Side-chain swaps in a minibinder against an McjB domain

The target is the McjB (microcin J25-processing protein) C-terminal domain-containing protein from Bacteroidota: MYSDHDLKNLNRSLRAYERLFFQTRLLTTLIETNLRFTSLKTTEKLLSFFSKIVPPPDYNTTVVILDKYATIFNQMNQLTFLKGRCLSQSLVMRFLLSRKGISSELKIGVSQSKGRFDAHAWLEKEGVLLNDHPSVIANYFVLPEGKLNSVLKFK

The starting binder has 68 residues: SDDDIERFMLNNGGILDSIRRTYERQREHGEERIERQQRRHEEMGREVMRQFEENDGEPSRKILREIQ

In silico complex, binder last:
Amino acid sequence: MYSDHDLKNLNRSLRAYERLFFQTRLLTTLIETNLRFTSLKTTEKLLSFFSKIVPPPDYNTTVVILDKYATIFNQMNQLTFLKGRCLSQSLVMRFLLSRKGISSELKIGVSQSKGRFDAHAWLEKEGVLLNDHPSVIANYFVLPEGKLNSVLKFK
Amino acid sequence: SDDDIERFMLNNGGILDSIRRTYERQREHGEERIERQQRRHEEMGREVMRQFEENDGEPSRKILREIQ
């Protein structure tokens, strides 16, 4: 049996989620637009300008924040024209996590099959896939980090 | 604020435990997943590495176009 207090806390959380989903959708659209009309370098500089230095949270808070954004990006990918816009989504997720003190690594993978070239981008943290599924990722050969994350890093 | 979402999850022990178990399971198997993925694509990987090195250790424009 749920108390009135529990229902109020749930409702606050649901309203906060709806606002976050909308804000994240708008930010991802802006970043996608910026990628299309300028460059990856310009987009990274823009995101770096709005970054902040935040100490890492404790373990429990970290995994909760990761799940929060994984849910947001999974739902956004299902319900918007941004479906399949993997670089813009990954850049935005990395940016949002960084503002919460959580580091992540951008990965880029490639696949070549029967004359069809394909490429994909996603985030990882310590071997955990943050915004993609193992069955999707299994199809790609992952590019080494080389200069990739040094160009995309904040600081 | 999005802090309300985090507090709700943190204060609900069943939700927090489920999230932690899922994360820890994925982390435990992450090295194996990465190794399997690279082994599966060994031949393609040699060609991709050659092209990547020719492009000064950066993704080509073809790759960037595909993921944007």

The binder lays three helices across a broad site. Helix 1 brings acidic side chains to target K68 and K100, and hydrophobic ones to target L20 and V64. The long helix 2 runs from target Y59, past the loop carrying E126 and V128, to the stretch around F141. Helix 3 reaches target F117 and L87.

All structures and outcomes here come from computation, not measurement. Each design is made from the baseline, the best design so far, and compared with it. Swaps always name binder residues.

The first swap is I34R, in helix 2, where the isoleucine only grazes target E124 and G127. It is predicted to stabilize the complex and becomes the baseline. The arginine forms a salt bridge with target E124, which binder R33 gives up, and joins binder Q38 against target V142. A longer, charged side chain probably suits this spot, despite the nearby positive charge of target K107 and a lost salt bridge between binder D56 and target K147.

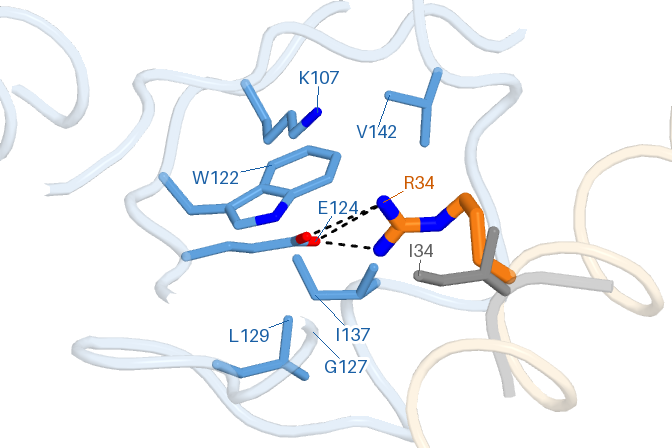
I34R near target K107, E124 and V142, with the old side chain gray, the new one orange and target residues blue. These views use one predicted model apiece and draw its polar contacts as dashes; the text goes by what most predictions agree on, which may be fewer bonds.

H41N replaces a helix 2 histidine that hydrogen-bonds to the backbone of target A138 and lies against N139, Y140 and F141. The design scores far below the baseline. The asparagine instead meets target S111 and bonds to the backbone of Q112 and N139, while binder R27 loses its salt bridge with target E126. The cost may lie in this wider rearrangement more than in asparagine itself.

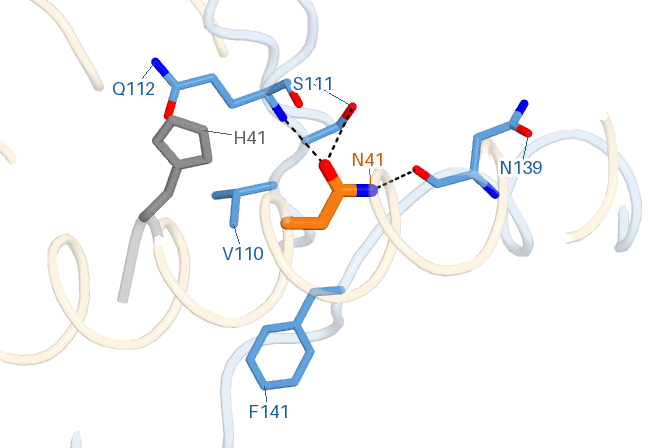
H41N with target S111, Q112, N139 and F141, the old binder overlaid on the new pose.

R27A trims the helix 2 arginine that pairs with target E126 and rests on V128. It is expected to reduce affinity sharply, and the binder can no longer be placed with confidence. Alanine has neither charge nor reach, so an anchor has probably been removed.

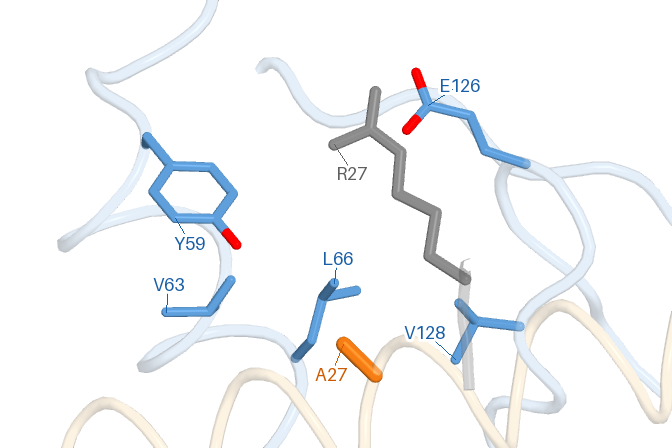
R27A overlaid on the earlier pose, with target Y59, E126 and V128.

G45A/D56E changes a helix 2 glycine that skims target F141 and a helix 3 aspartate that skims target K147. The pair is predicted to be beneficial and is carried forward. The new methyl group sits against target F141, and the glutamate hydrogen-bonds to target S150. Alanine also favors a helix more than glycine does. Either swap could supply the gain.

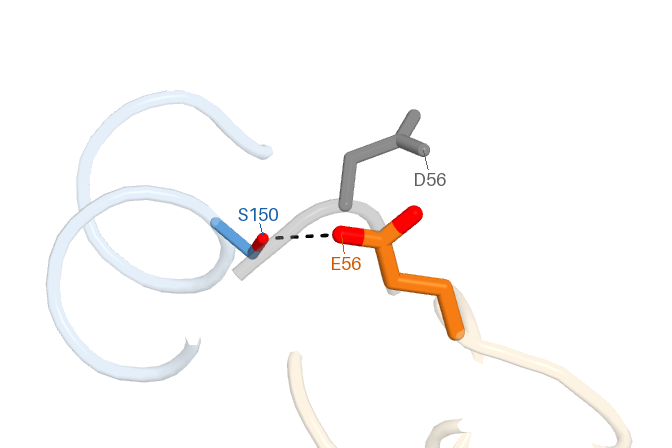
D56E beside target S150, the old binder overlaid on the new pose.

P59V alters a helix 3 proline that has no consistent target contact in this baseline. It scores above the baseline and is kept. Valine makes no lasting contact either, but binder V48 now meets target Q112, and binder F52 regains target L143. The effect is probably indirect, perhaps because removing proline's backbone constraint lets the helices settle differently.

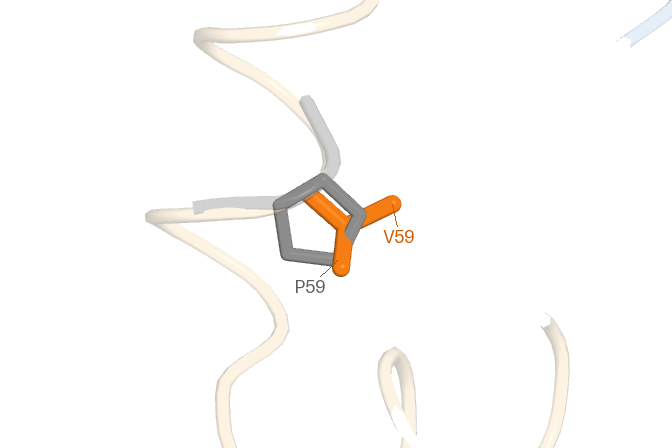
P59V, with no target residue near enough to draw.

In L16K/R61Y, the helix 2 leucine touches target N60 and the helix 3 arginine touches target F154. The result is predicted to be neutral, so the baseline stands. Both replacements keep the same partners, suggesting that these contacts accept quite different chemistry.

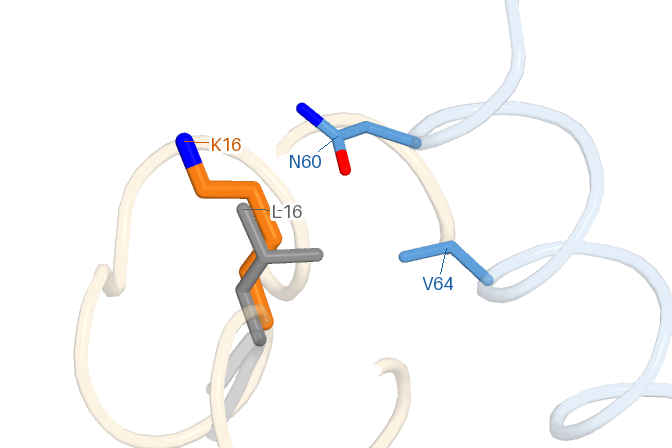
L16K with target N60 and V64.

E24A/R27Y removes both the glutamate that hydrogen-bonds to target Y59 and the arginine paired with target E126. It is predicted to destabilize the complex severely. Neither new residue holds the target, the binder moves, and binder D2 loses its salt bridges with target K68 and K100. Given R27A, losing the arginine is the likelier cause.

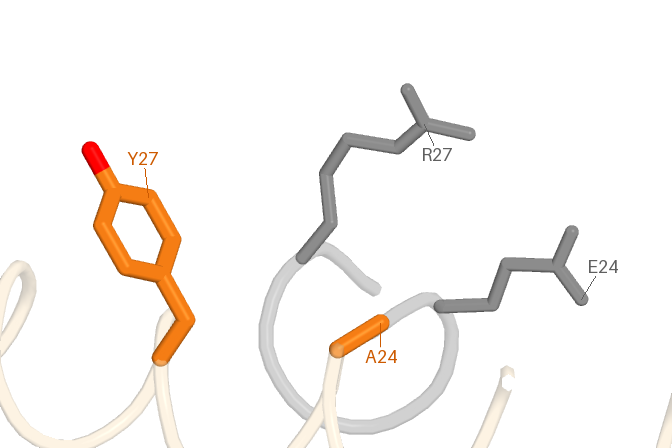
E24A/R27Y, the old binder overlaid on the new pose, with no target residue in range.

L10F/R34H enlarges a helix 1 leucine nestled against target N60, T61 and V64, and replaces the arginine bridging to target E124. The design scores far below the baseline. Both positions lose hold as the binder repositions, and binder D2 again comes loose. Phenylalanine may be too bulky, and histidine is shorter than arginine and mostly uncharged; the two effects cannot be separated here.

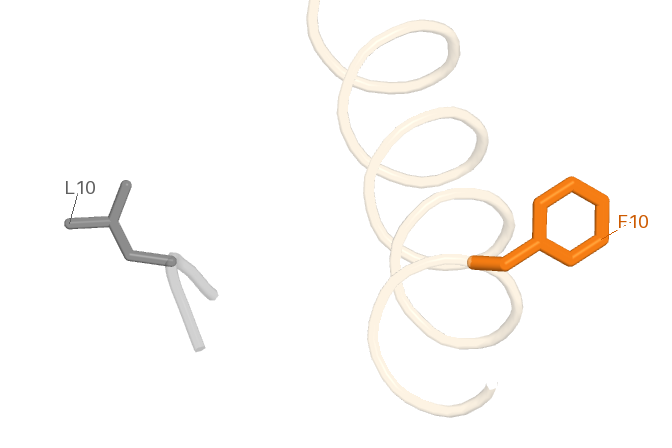
L10F, the old binder overlaid on the new pose, with no target residue in range.

K62R exchanges a helix 3 lysine lying against target F117. Affinity is expected to stay about the same, and the swap is not kept. Arginine meets the same ring, as might be expected of another long, positive side chain.

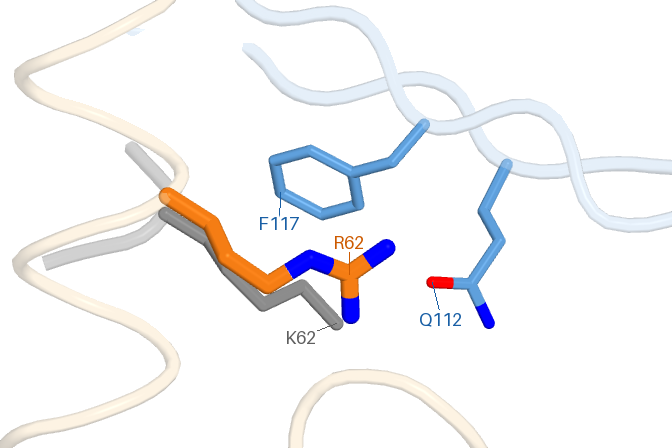
K62R with target Q112 and F117.

R27Q puts an uncharged polar residue where arginine meets target E126 and V128. It is predicted to be strongly deleterious. Glutamine holds neither partner, and the binder slips, again detaching its D2. Since alanine also fares poorly, the position seems to need arginine's charge, length or both.

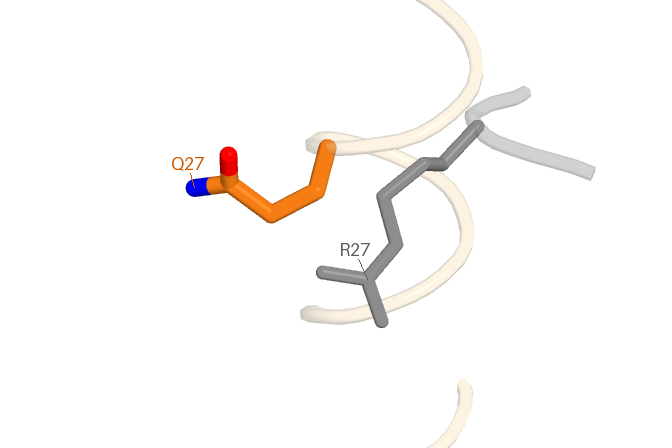
R27Q, the old binder overlaid on the new pose, with no target residue in range.

H41N returns, now in a baseline carrying G45A/D56E/P59V, where the histidine still contacts target A138 through F141. This time it scores level with the baseline and is not adopted. Asparagine keeps those contacts, bonding to the backbone of target A138 and Y140. The intervening swaps may steady the binder enough to accommodate it, a reminder that an outcome can depend on the surrounding sequence.

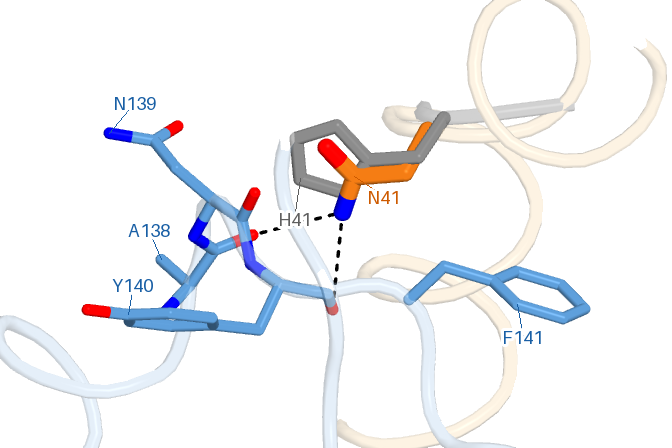
H41N with target A138, N139, Y140 and F141.

L10F/E47G combines a swap at the leucine facing target N60, T61 and V64 with one at a helix 2 glutamate that just brushes target Q112. A large drop in affinity is expected. Neither new residue engages the target, and the binder is displaced, with its D2 losing contact. Suspicion grows around L10F, but glycine can weaken a helix, so the blame remains shared.

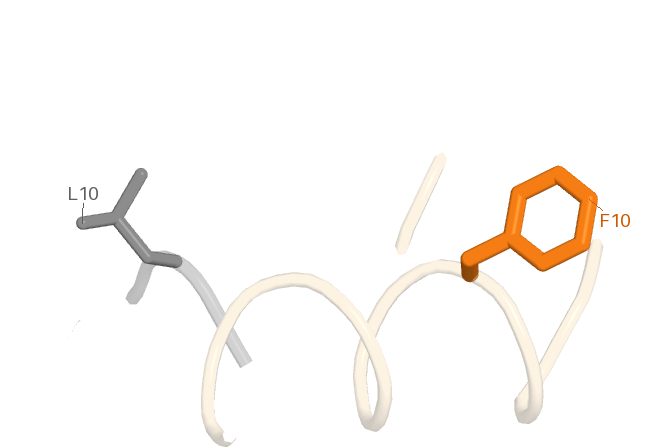
L10F, the old binder overlaid on the new pose, with no target residue close enough to show.

E24F replaces the helix 2 glutamate that touches and hydrogen-bonds to target Y59. The swap is predicted to be neutral and is left out. Phenylalanine finds no stable partner, so the hydrogen bond appears dispensable. This supports R27Y as the main problem in E24A/R27Y.

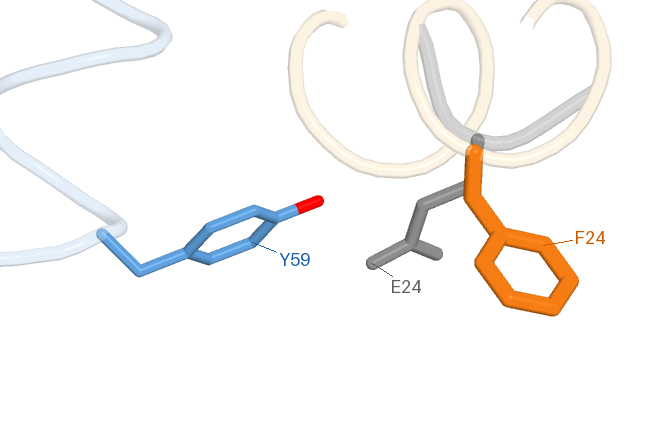
E24F beside target Y59.

Q51D/I67F changes a helix 2 glutamine at the fringe of target Q112 and a helix 3 isoleucine seated among target C86, L87, I108 and A119 through A121. It scores about even with the baseline, which stays. The aspartate makes no firm contact. Phenylalanine keeps the same neighbors but loses the backbone hydrogen bond to target L87, so the pocket seems to admit a ring without clear benefit.

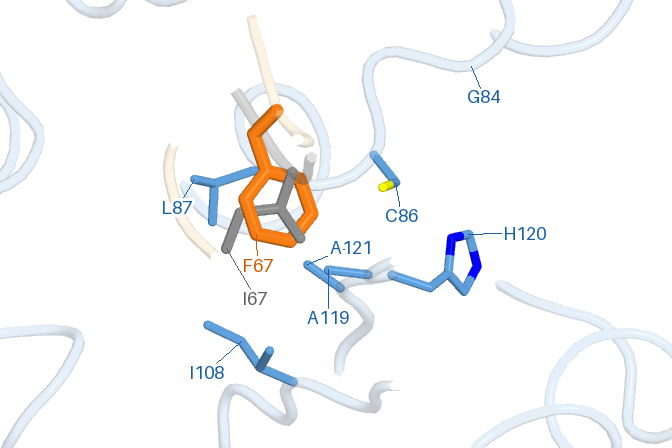
I67F among target C86, L87, I108, A119, H120 and A121.

R7Q changes a helix 1 arginine with no regular target partner. The complex is predicted to be about as stable as before, and the baseline is retained. Glutamine also stays clear of the target, which probably explains the indifference.

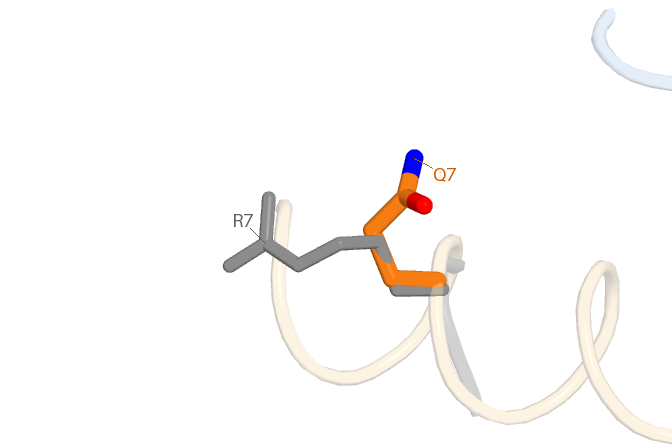
R7Q, with no target residue near enough to draw.

V48L/E66N alters a helix 2 valine touching target V110 and Q112, and a helix 3 glutamate against target A119 and the like-charged D118. The pair is predicted to be neutral and is not kept. Leucine retains only target V110, while asparagine keeps both neighbors without the repulsion. Any gain from that relief is either small or offset.

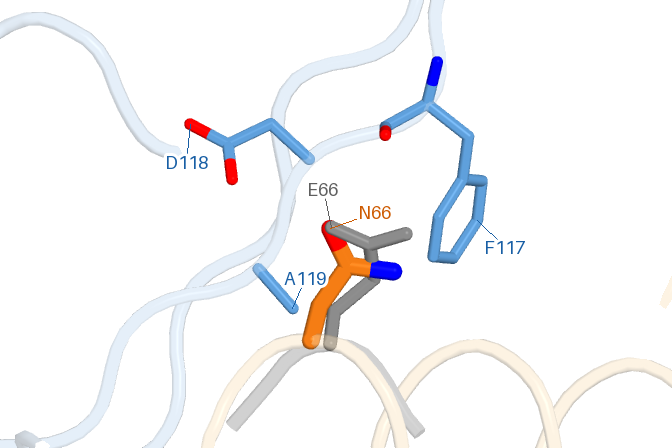
E66N with target F117, D118 and A119.

E66Q addresses the same glutamate beside target D118 on its own. No real change in affinity is expected, and the baseline holds. Glutamine keeps its neighbors and adds a hydrogen bond to the backbone of target F117. The like-charge pairing apparently costs little, perhaps because water screens it.

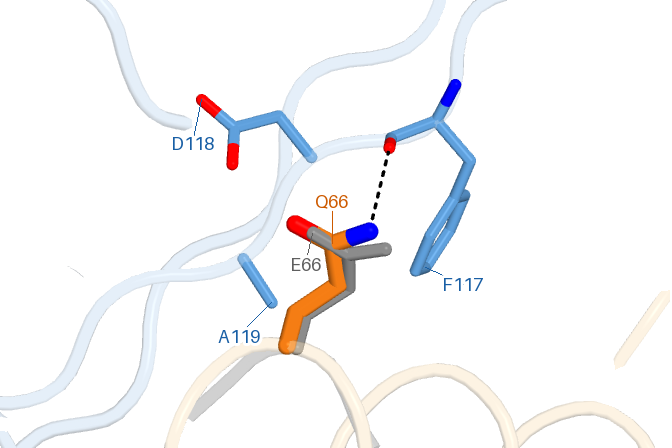
E66Q with target F117, D118 and A119.

R61E reverses the charge of the helix 3 residue resting on target F154. It scores on a par with the baseline and is set aside. Glutamate keeps the contact, as tyrosine did, so charge seems unimportant here.

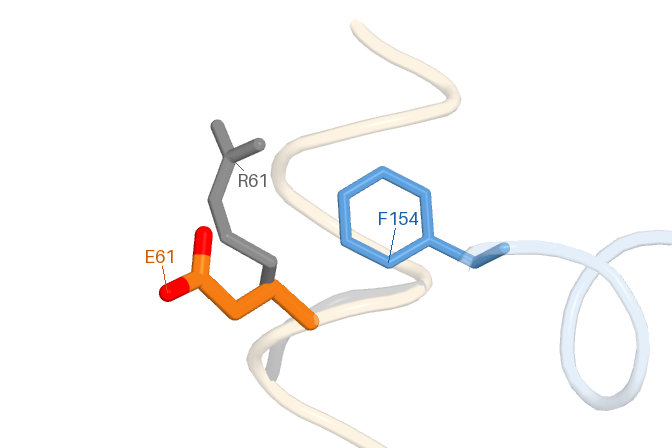
R61E beside target F154.

Q26K/V48L changes the helix 2 glutamine against target V128 and the valine against target V110 and Q112. It is predicted to destabilize the complex greatly. The lysine loses target V128, the leucine meets target V110 and F141, and the binder reorients, breaking the salt bridges of its D2. Because V48L was tolerated alongside E66N, Q26K is the likelier cause, though it is never tested alone and the contacts do not show why it would matter so much.

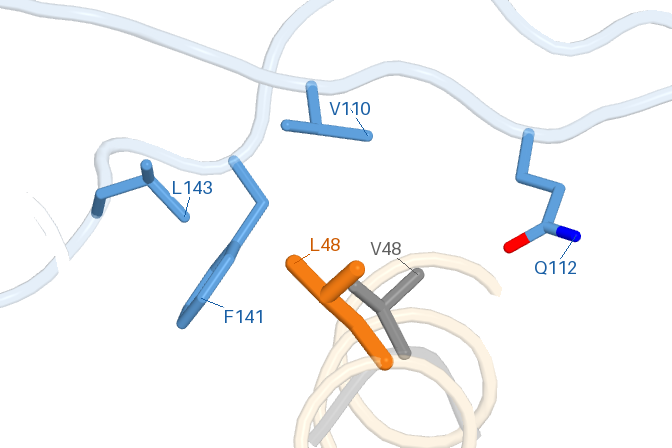
V48L with target V110, Q112, F141 and L143.

The best design overall is I34R/G45A/D56E/P59V. It scores far above the start and has a confidently predicted interface: SDDDIERFMLNNGGILDSIRRTYERQREHGEERRERQQRRHEEMAREVMRQFEENEGEVSRKILREIQ

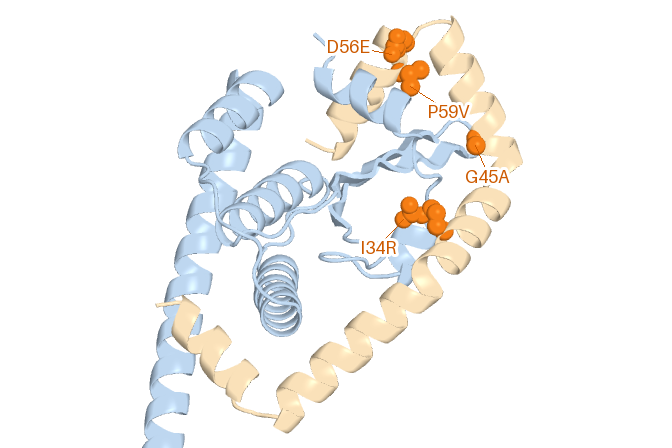
The final complex, with the target pale blue, the binder pale orange and the changed side chains as orange spheres.

The predictions favor long, positive side chains facing the target's acidic residues: above all arginine at binder 27 for target E126, and also arginine at 34 for target E124. They favor keeping helix 1 acidic toward target K68 and K100, with leucine at binder 10 against target V64, although those preferences are not tested in isolation. Along helix 2, they support glutamine at 26 beside target V128 and a hydrogen-bonding residue at 41 for the backbone around target A138, with histidine the safer choice.

Further along, the predictions favor alanine at binder 45 against target F141 together with glutamate at 56 for target S150, and valine over proline at 59. A hydrophobic side chain at 67 fills the pocket by target L87. Binder positions 7, 16, 24, 61, 62 and 66 appear more forgiving. The clearest thing to avoid is losing binder R27; the combinations containing L10F or Q26K are also disfavored, as they are predicted to disturb contacts well beyond the swapped residues.